A phenylalanine on one helix of a bacterial short chain dehydrogenase marked the site for this binder, its ring lying among hydrophobic side chains next to a β-strand. The binder was a 67-residue minibinder. Nothing here was measured: all structures and outcomes came from computational prediction.

Target sequence: MKLKDKVAVITGSSKGIGAGIAKEYAKEGAKVVVNYASSKESADRVVAEITRNGGTAIAVQADISKIADIKRLFEEVNKAYGKLDILVNNASVWRYEMLAD

Starting binder: MEFPVVPGGLIAYRDGDYVEIIQNREGVIYRKRIKLDDLAYEELEKLELPETTKALIKYFIEIPLQN

The predicted pose of the binder on its target:
């Protein structure tokens, strides 16, 4: 509802806090990309939960520590949804705080 | 639009001709807006962010609005 027709990528969203964000965004009407590095099964469960509840989501593998994976992630988002409105980055923000502080 | 940002998290979102970057650094919210013009990459490169985070935002900016 608050995010109706918005497209969002949530990095590291197959588990934990990221998965919670992905489910909440989908509940608010967003089309969601669930990003995972290694656990496709966990990402698929998040997508299934979103879809079962009437939401829209896909799972995309990308290791966001690698630039080539980041590039491919966004190419796949564009192919699937044709736009991207929101990026939620959970996986590399701890590194920013360590470097910046 | 209001986007809750978890501690340690970052959100970038499109707002018209801008991208707004919101960070939650240990409970303190920082906001920066980058106008989407031919200086946007220079503005992005000036931010004190990890290189992979800047790459994420760069590719976020580069996706065309295809409506």

That phenylalanine was target F74, and the binder's second helix surrounded it with L56, Y59, F60 and I63. Alongside, the binder's first strand paired with the target's, its L10, A12 and R14 forming backbone hydrogen bonds with target N89, L87 and D85. Each candidate below was made from the best design so far, called the reference, and compared with it.

## Candidate 1: E26D+E48D

After E26D+E48D, the binder was predicted to bind much as before. Both substitutions shortened an acidic loop residue while keeping its charge. Binder E26 had sat near the like charge of target D101, whereas D26 had no consistent partner. Position 48 went from grazing target Y96 to grazing M98, and binder Q66 left target G82. Any relief from charge repulsion seemed too small to matter, and the starting design remained the reference.

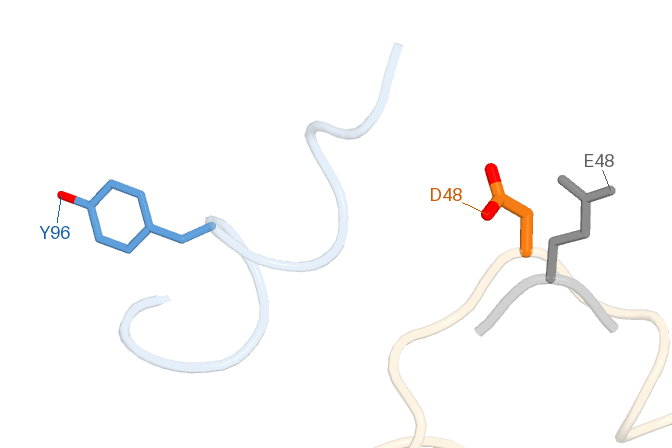
Binder E48D near target Y96, with the old side chain in gray, the new one in orange and the target residue in blue. Each close-up shows one of several predicted models, with close polar atoms joined by dashes; the discussion ignores those that don't recur across predictions.

## Candidate 2: F3L

With F3L in place, the target was expected to be held about equally tightly. In the binder's N-terminal loop, F3 had rested on target I86. The leucine kept that contact and also reached the target's own L3, while binder Q66 lost target G82. An aromatic ring appeared dispensable here, but the substitution was not kept.

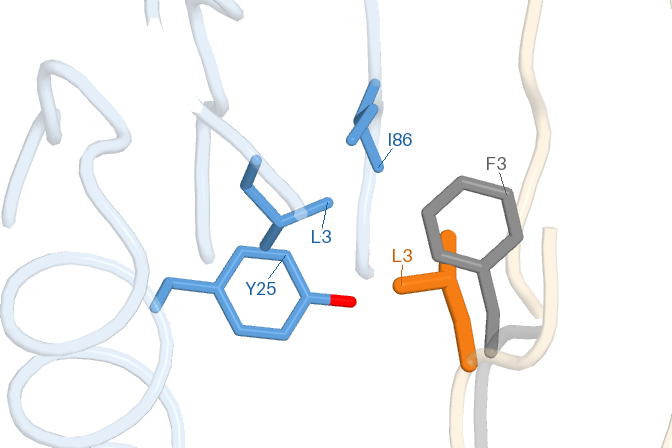
Binder F3L with target L3, Y25 and I86.

## Candidate 3: G8S+I11G

G8S+I11G made for a poorer predicted binder than the reference and was dropped. Both positions lay in the first strand. Binder G8 had brushed target V93 and W94, and serine found no lasting contact. Binder I11 had packed against target V88, but glycine only skimmed L87 and V88.

The binder shifted, making new contacts with target I70, W94 and M98 while giving up others with L3, T11 and G82. Glycine has no side chain and favors strands far less than isoleucine, so I11G was a plausible cause, though the two substitutions were not separated.

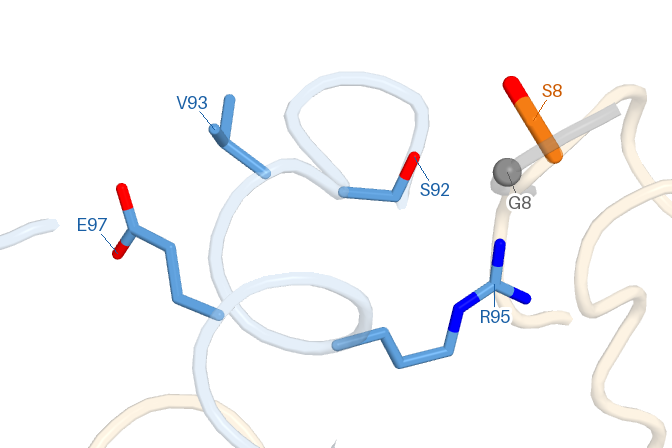
Binder G8S with target S92, V93, R95 and E97.

## Candidate 4: V6T

V6T was probably a neutral change, by the prediction, and the reference stood. Binder V6, a loop residue, had leaned on target I17. Threonine, similar in shape but with a hydroxyl replacing a methyl, made only glancing contact with I17, I21, N90 and A91. The valine's packing apparently contributed little.

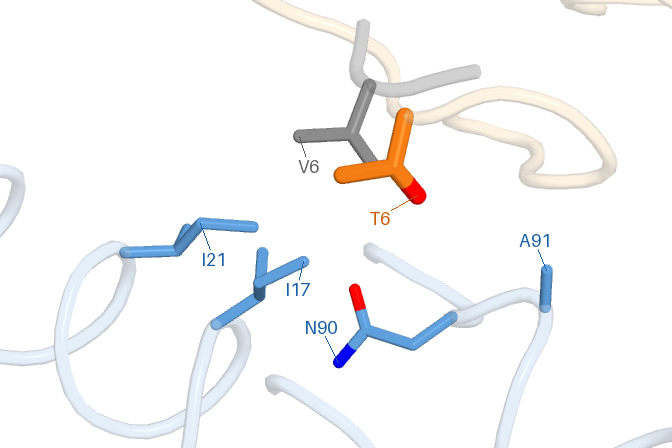
Binder V6T among target I17, I21, N90 and A91.

## Candidate 5: I11P

For I11P, the predicted call was a large reduction in binding, and it was discarded. The isoleucine's packing on target V88 dwindled to faint contact with L87 and V88. The pose moved too: binder V6 gained target I21, but M1, F3 and Q66 lost target L3, I86 and G82, respectively. Proline restricts the backbone and fits poorly within a β-strand. Placed between binder L10 and A12, it probably distorted the very segment that paired with the target.

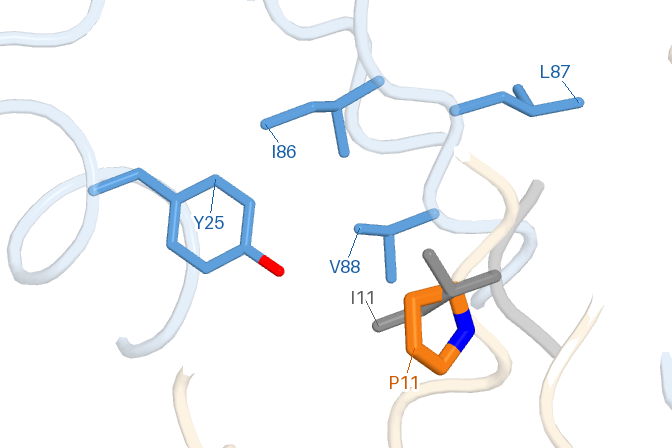
Binder I11P with target Y25, I86, L87 and V88.

## Candidate 6: G9M+N24E

After G9M+N24E, modelled binding stayed about where it had been. In the first strand, binder G9 had hardly reached target N89 and V93, while methionine settled against I21 and V88. Position 24, in the second strand, had no regular partner in either form. Binder F3 gained target Y25, and Q66 lost target G82. The added packing brought no clear net benefit, so neither substitution was kept.

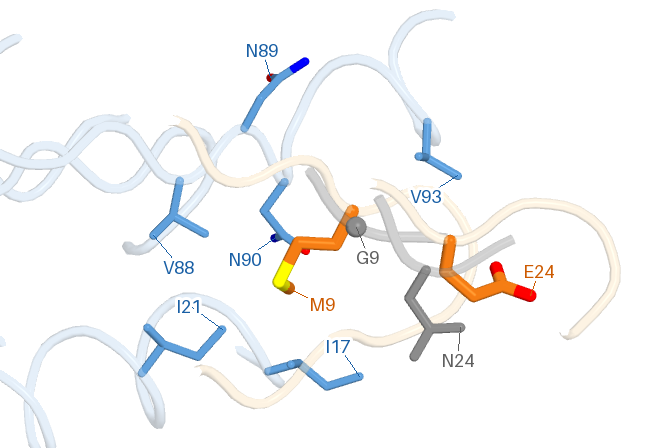
Binder G9M+N24E with target I17, I21, V88, N89, N90 and V93.

## Candidate 7: L56F

Had L56F been adopted, the predicted hold on the target would have been weaker. From the second helix, binder L56 had reached into a pocket formed by target T11, I64, I70, F74 and N89. Phenylalanine kept most of these neighbors, exchanging N89 for L73 and L87.

However, the binder moved, its I63 coming away from target K83 and L84 and its M1 from target L3. The rigid, bulky ring may have fitted only at the expense of packing farther along the helix.

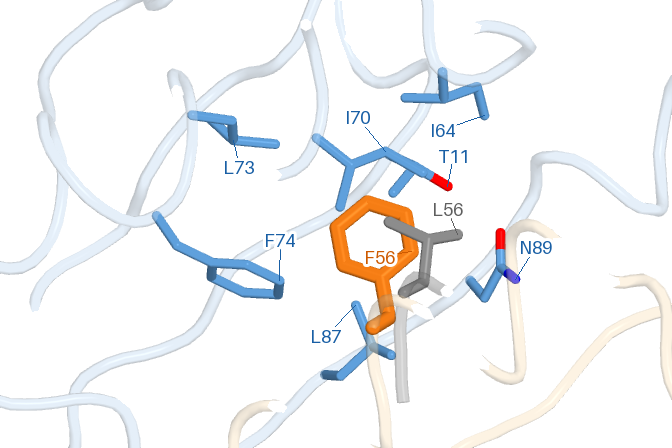
Binder L56F among target T11, I64, I70, L73, F74, L87 and N89.

## Candidate 8: L10F+L56F

L10F+L56F gave a binder computed to be poorer than the reference, which stayed unchanged. Binder F10 preserved the strand's backbone hydrogen bond to target N89 and added packing on L87 and N89. F56 again occupied the pocket, trading target N89 for L87, and again the pose shifted and binder I63 lost target K83 and L84. Binder F60 also left target I86. The extra strand contacts evidently did not make up for L56F.

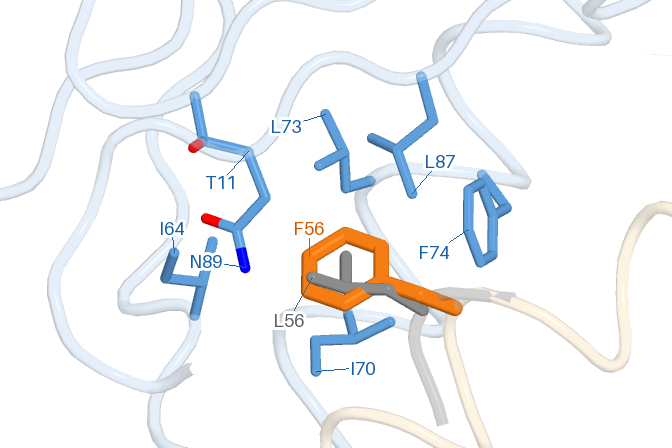
The L56F substitution of this pair, with target T11, I64, I70, L73, F74, L87 and N89.

## Candidate 9: I11W+F60P

I11W+F60P probably made a far worse binder, going by the prediction, and was rejected. Binder I11 had rested on target V88, and F60 had covered target F74 and the stretch from L84 to L87. The new binder could not be placed reliably, so its contacts were unknown. Proline could have broken the second helix, tryptophan could have crowded the strand, or both.

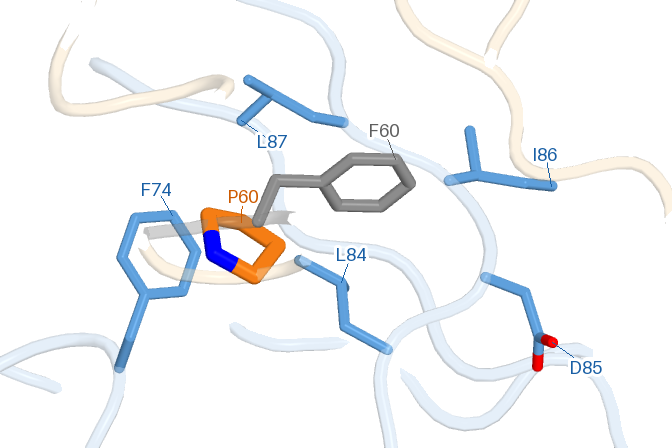
Binder F60P with target F74, L84, D85, I86 and L87.

## Candidate 10: L56N+Q66R

The prediction for L56N+Q66R was reduced binding, so the reference held. Of the leucine's pocket contacts, binder N56 retained only target I70. At the helix end, R66 lost the glutamine's contact with target G82 and found no stable replacement. Binder Y59 gained target I67, while I63 lost target K83. A polar amide in a largely hydrophobic pocket was the likelier problem, although Q66R could not be ruled out.

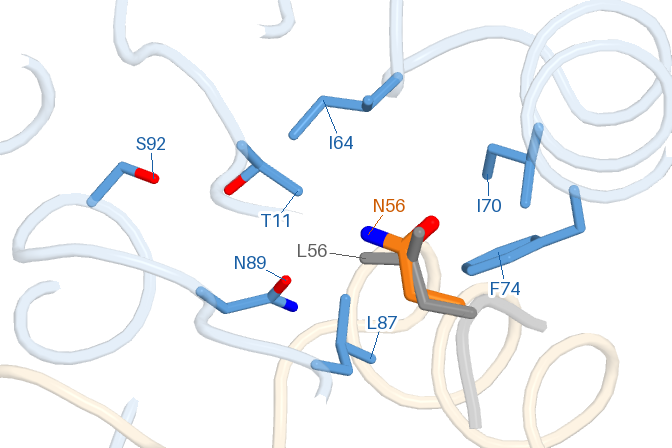
Binder L56N with target T11, I64, I70, F74, L87, N89 and S92.

## Candidate 11: L56M+F60L

After L56M+F60L, the binder was predicted to bind more tightly, and it became the new reference. Binder M56 kept target T11, I64, I70 and F74 and reached L87 in place of N89. One helical turn along, L60 touched only target L84 and D85, giving up the ring's contacts with F74, I86 and L87. Binder T52 gained target I70.

Methionine is hydrophobic like phenylalanine but slender and flexible, so it may have adapted to the pocket, perhaps using room freed at position 60. Neither substitution was tried alone, so the credit belonged to the pair.

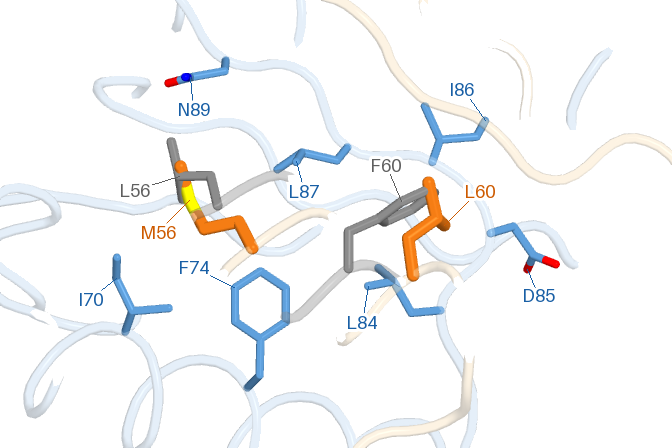
Binder L56M+F60L with target I70, F74, L84, D85, I86, L87 and N89.

## Candidate 12: P64I

With P64I added, the target was expected to be held more tightly, and the substitution joined L56M+F60L in the reference. Local contacts did not explain this: the proline had grazed target N78 and L84, and isoleucine merely grazed L84. Elsewhere, binder M1 gained target K2, N67 hydrogen-bonded to the backbone of target G82, and L60 lost target D85. Proline lacks the amide hydrogen that helices rely on, so replacing it may have steadied the end of the second helix.

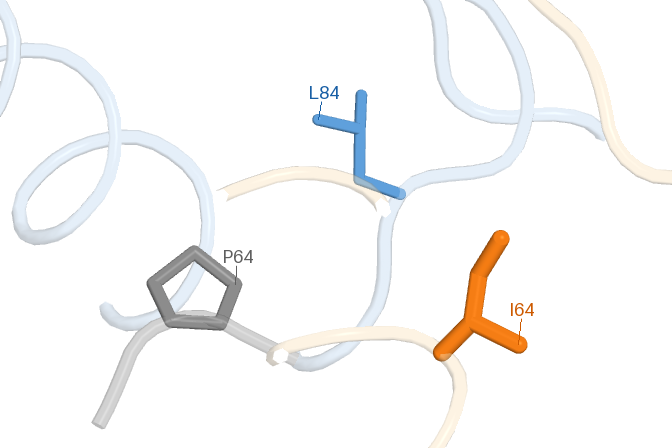
Binder P64I beside target L84, with the old binder laid onto the new pose.

## Candidate 13: Y59E

Y59E left the binder on par with the reference in predicted binding and was not kept. On the second helix, the tyrosine had lain across target I70, K71 and F74, and glutamate retained K71 and F74. Binder A55 took up contact with target I70, and N67 gained a hydrogen bond to target N78, which may have offset the loss of the ring.

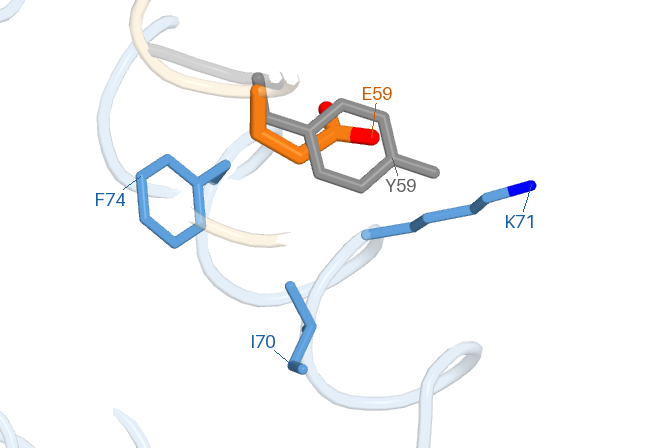
Binder Y59E with target I70, K71 and F74.

## Candidate 14: V6P

V6P came out as a probably neutral change in computed binding, leaving the reference in place. Where binder V6 had touched target I17, proline lay against I21, V88 and N90. Binder M1 lost target K2, and M56 lost target I64. This loop presumably accommodated proline's constrained backbone more readily than the paired strand had.

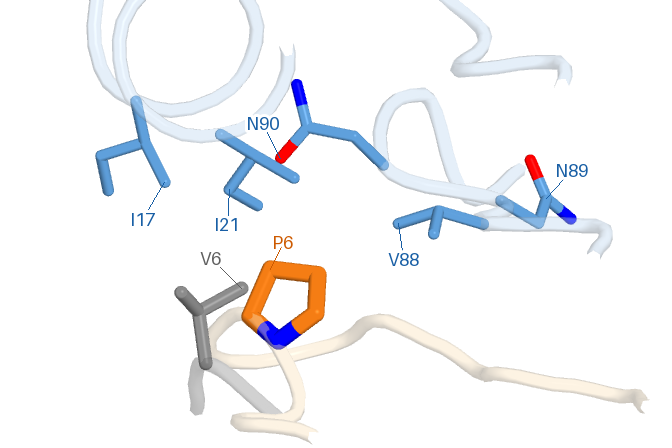
Binder V6P with target I17, I21, V88, N89 and N90.

## Candidate 15: V6P+Y59E

For V6P+Y59E, the predicted call was no real effect on binding. Each substitution behaved as it had alone: binder P6 exchanged target I17 for I21, V88 and N90, and E59 kept target K71 and F74 without I70. Binder P7 and A55 picked up target I17 and I70, respectively, possibly compensating. The pair was not carried forward.

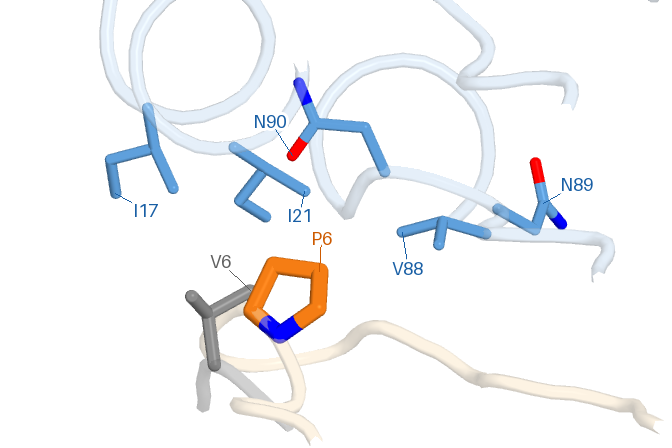
The V6P substitution of this pair, with target I17, I21, V88, N89 and N90.

## Candidate 16: V6P+I57V

After V6P+I57V, the binder was expected to bind about as before, and neither was kept. Binder P6 again left target I17 for I21, V88 and N90. In the second helix, position 57 only brushed target L87 as either residue, so trimming it probably cost little. Binder M1 moved from target K2 to I86, F3 moved from target I86 to Y25, and M56 lost target I64.

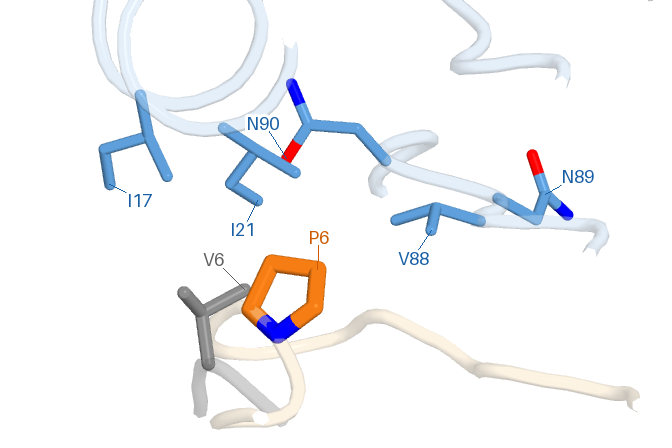
Binder V6P from this candidate, near target I17, I21, V88, N89 and N90.

## What the predictions favored

The best design was candidate 12, carrying L56M+F60L+P64I, and it was predicted to be a far better binder than the starting design.

Final binder: MEFPVVPGGLIAYRDGDYVEIIQNREGVIYRKRIKLDDLAYEELEKLELPETTKAMIKYLIEIILQN

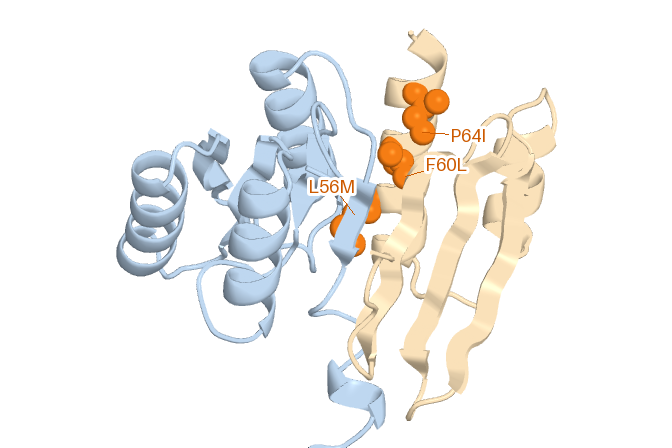
The whole final complex, with the target in pale blue, the binder in pale orange and the side chains that differ from the start as orange spheres.

The predictions favored a binder that met this target with both a strand and a helix. The strand needed a regular backbone at L10, A12 and R14 to pair with target N89, L87 and D85, with a strand-forming hydrophobic residue such as I11 over target V88. The helix did best with flexible, hydrophobic M56 in the pocket beside target F74, together with the smaller L60 and with isoleucine replacing proline at 64. Binder I63, never varied, packed between target F74 and L84.

Binder positions 3, 6 and 59 tolerated the alternatives tried, and extra contacts alone did not ensure better predicted binding. The clearest things to avoid were proline at 11 and phenylalanine at 56. On the less direct evidence of paired substitutions, the predictions also counselled against glycine at 11, proline at 60 and a polar side chain at 56.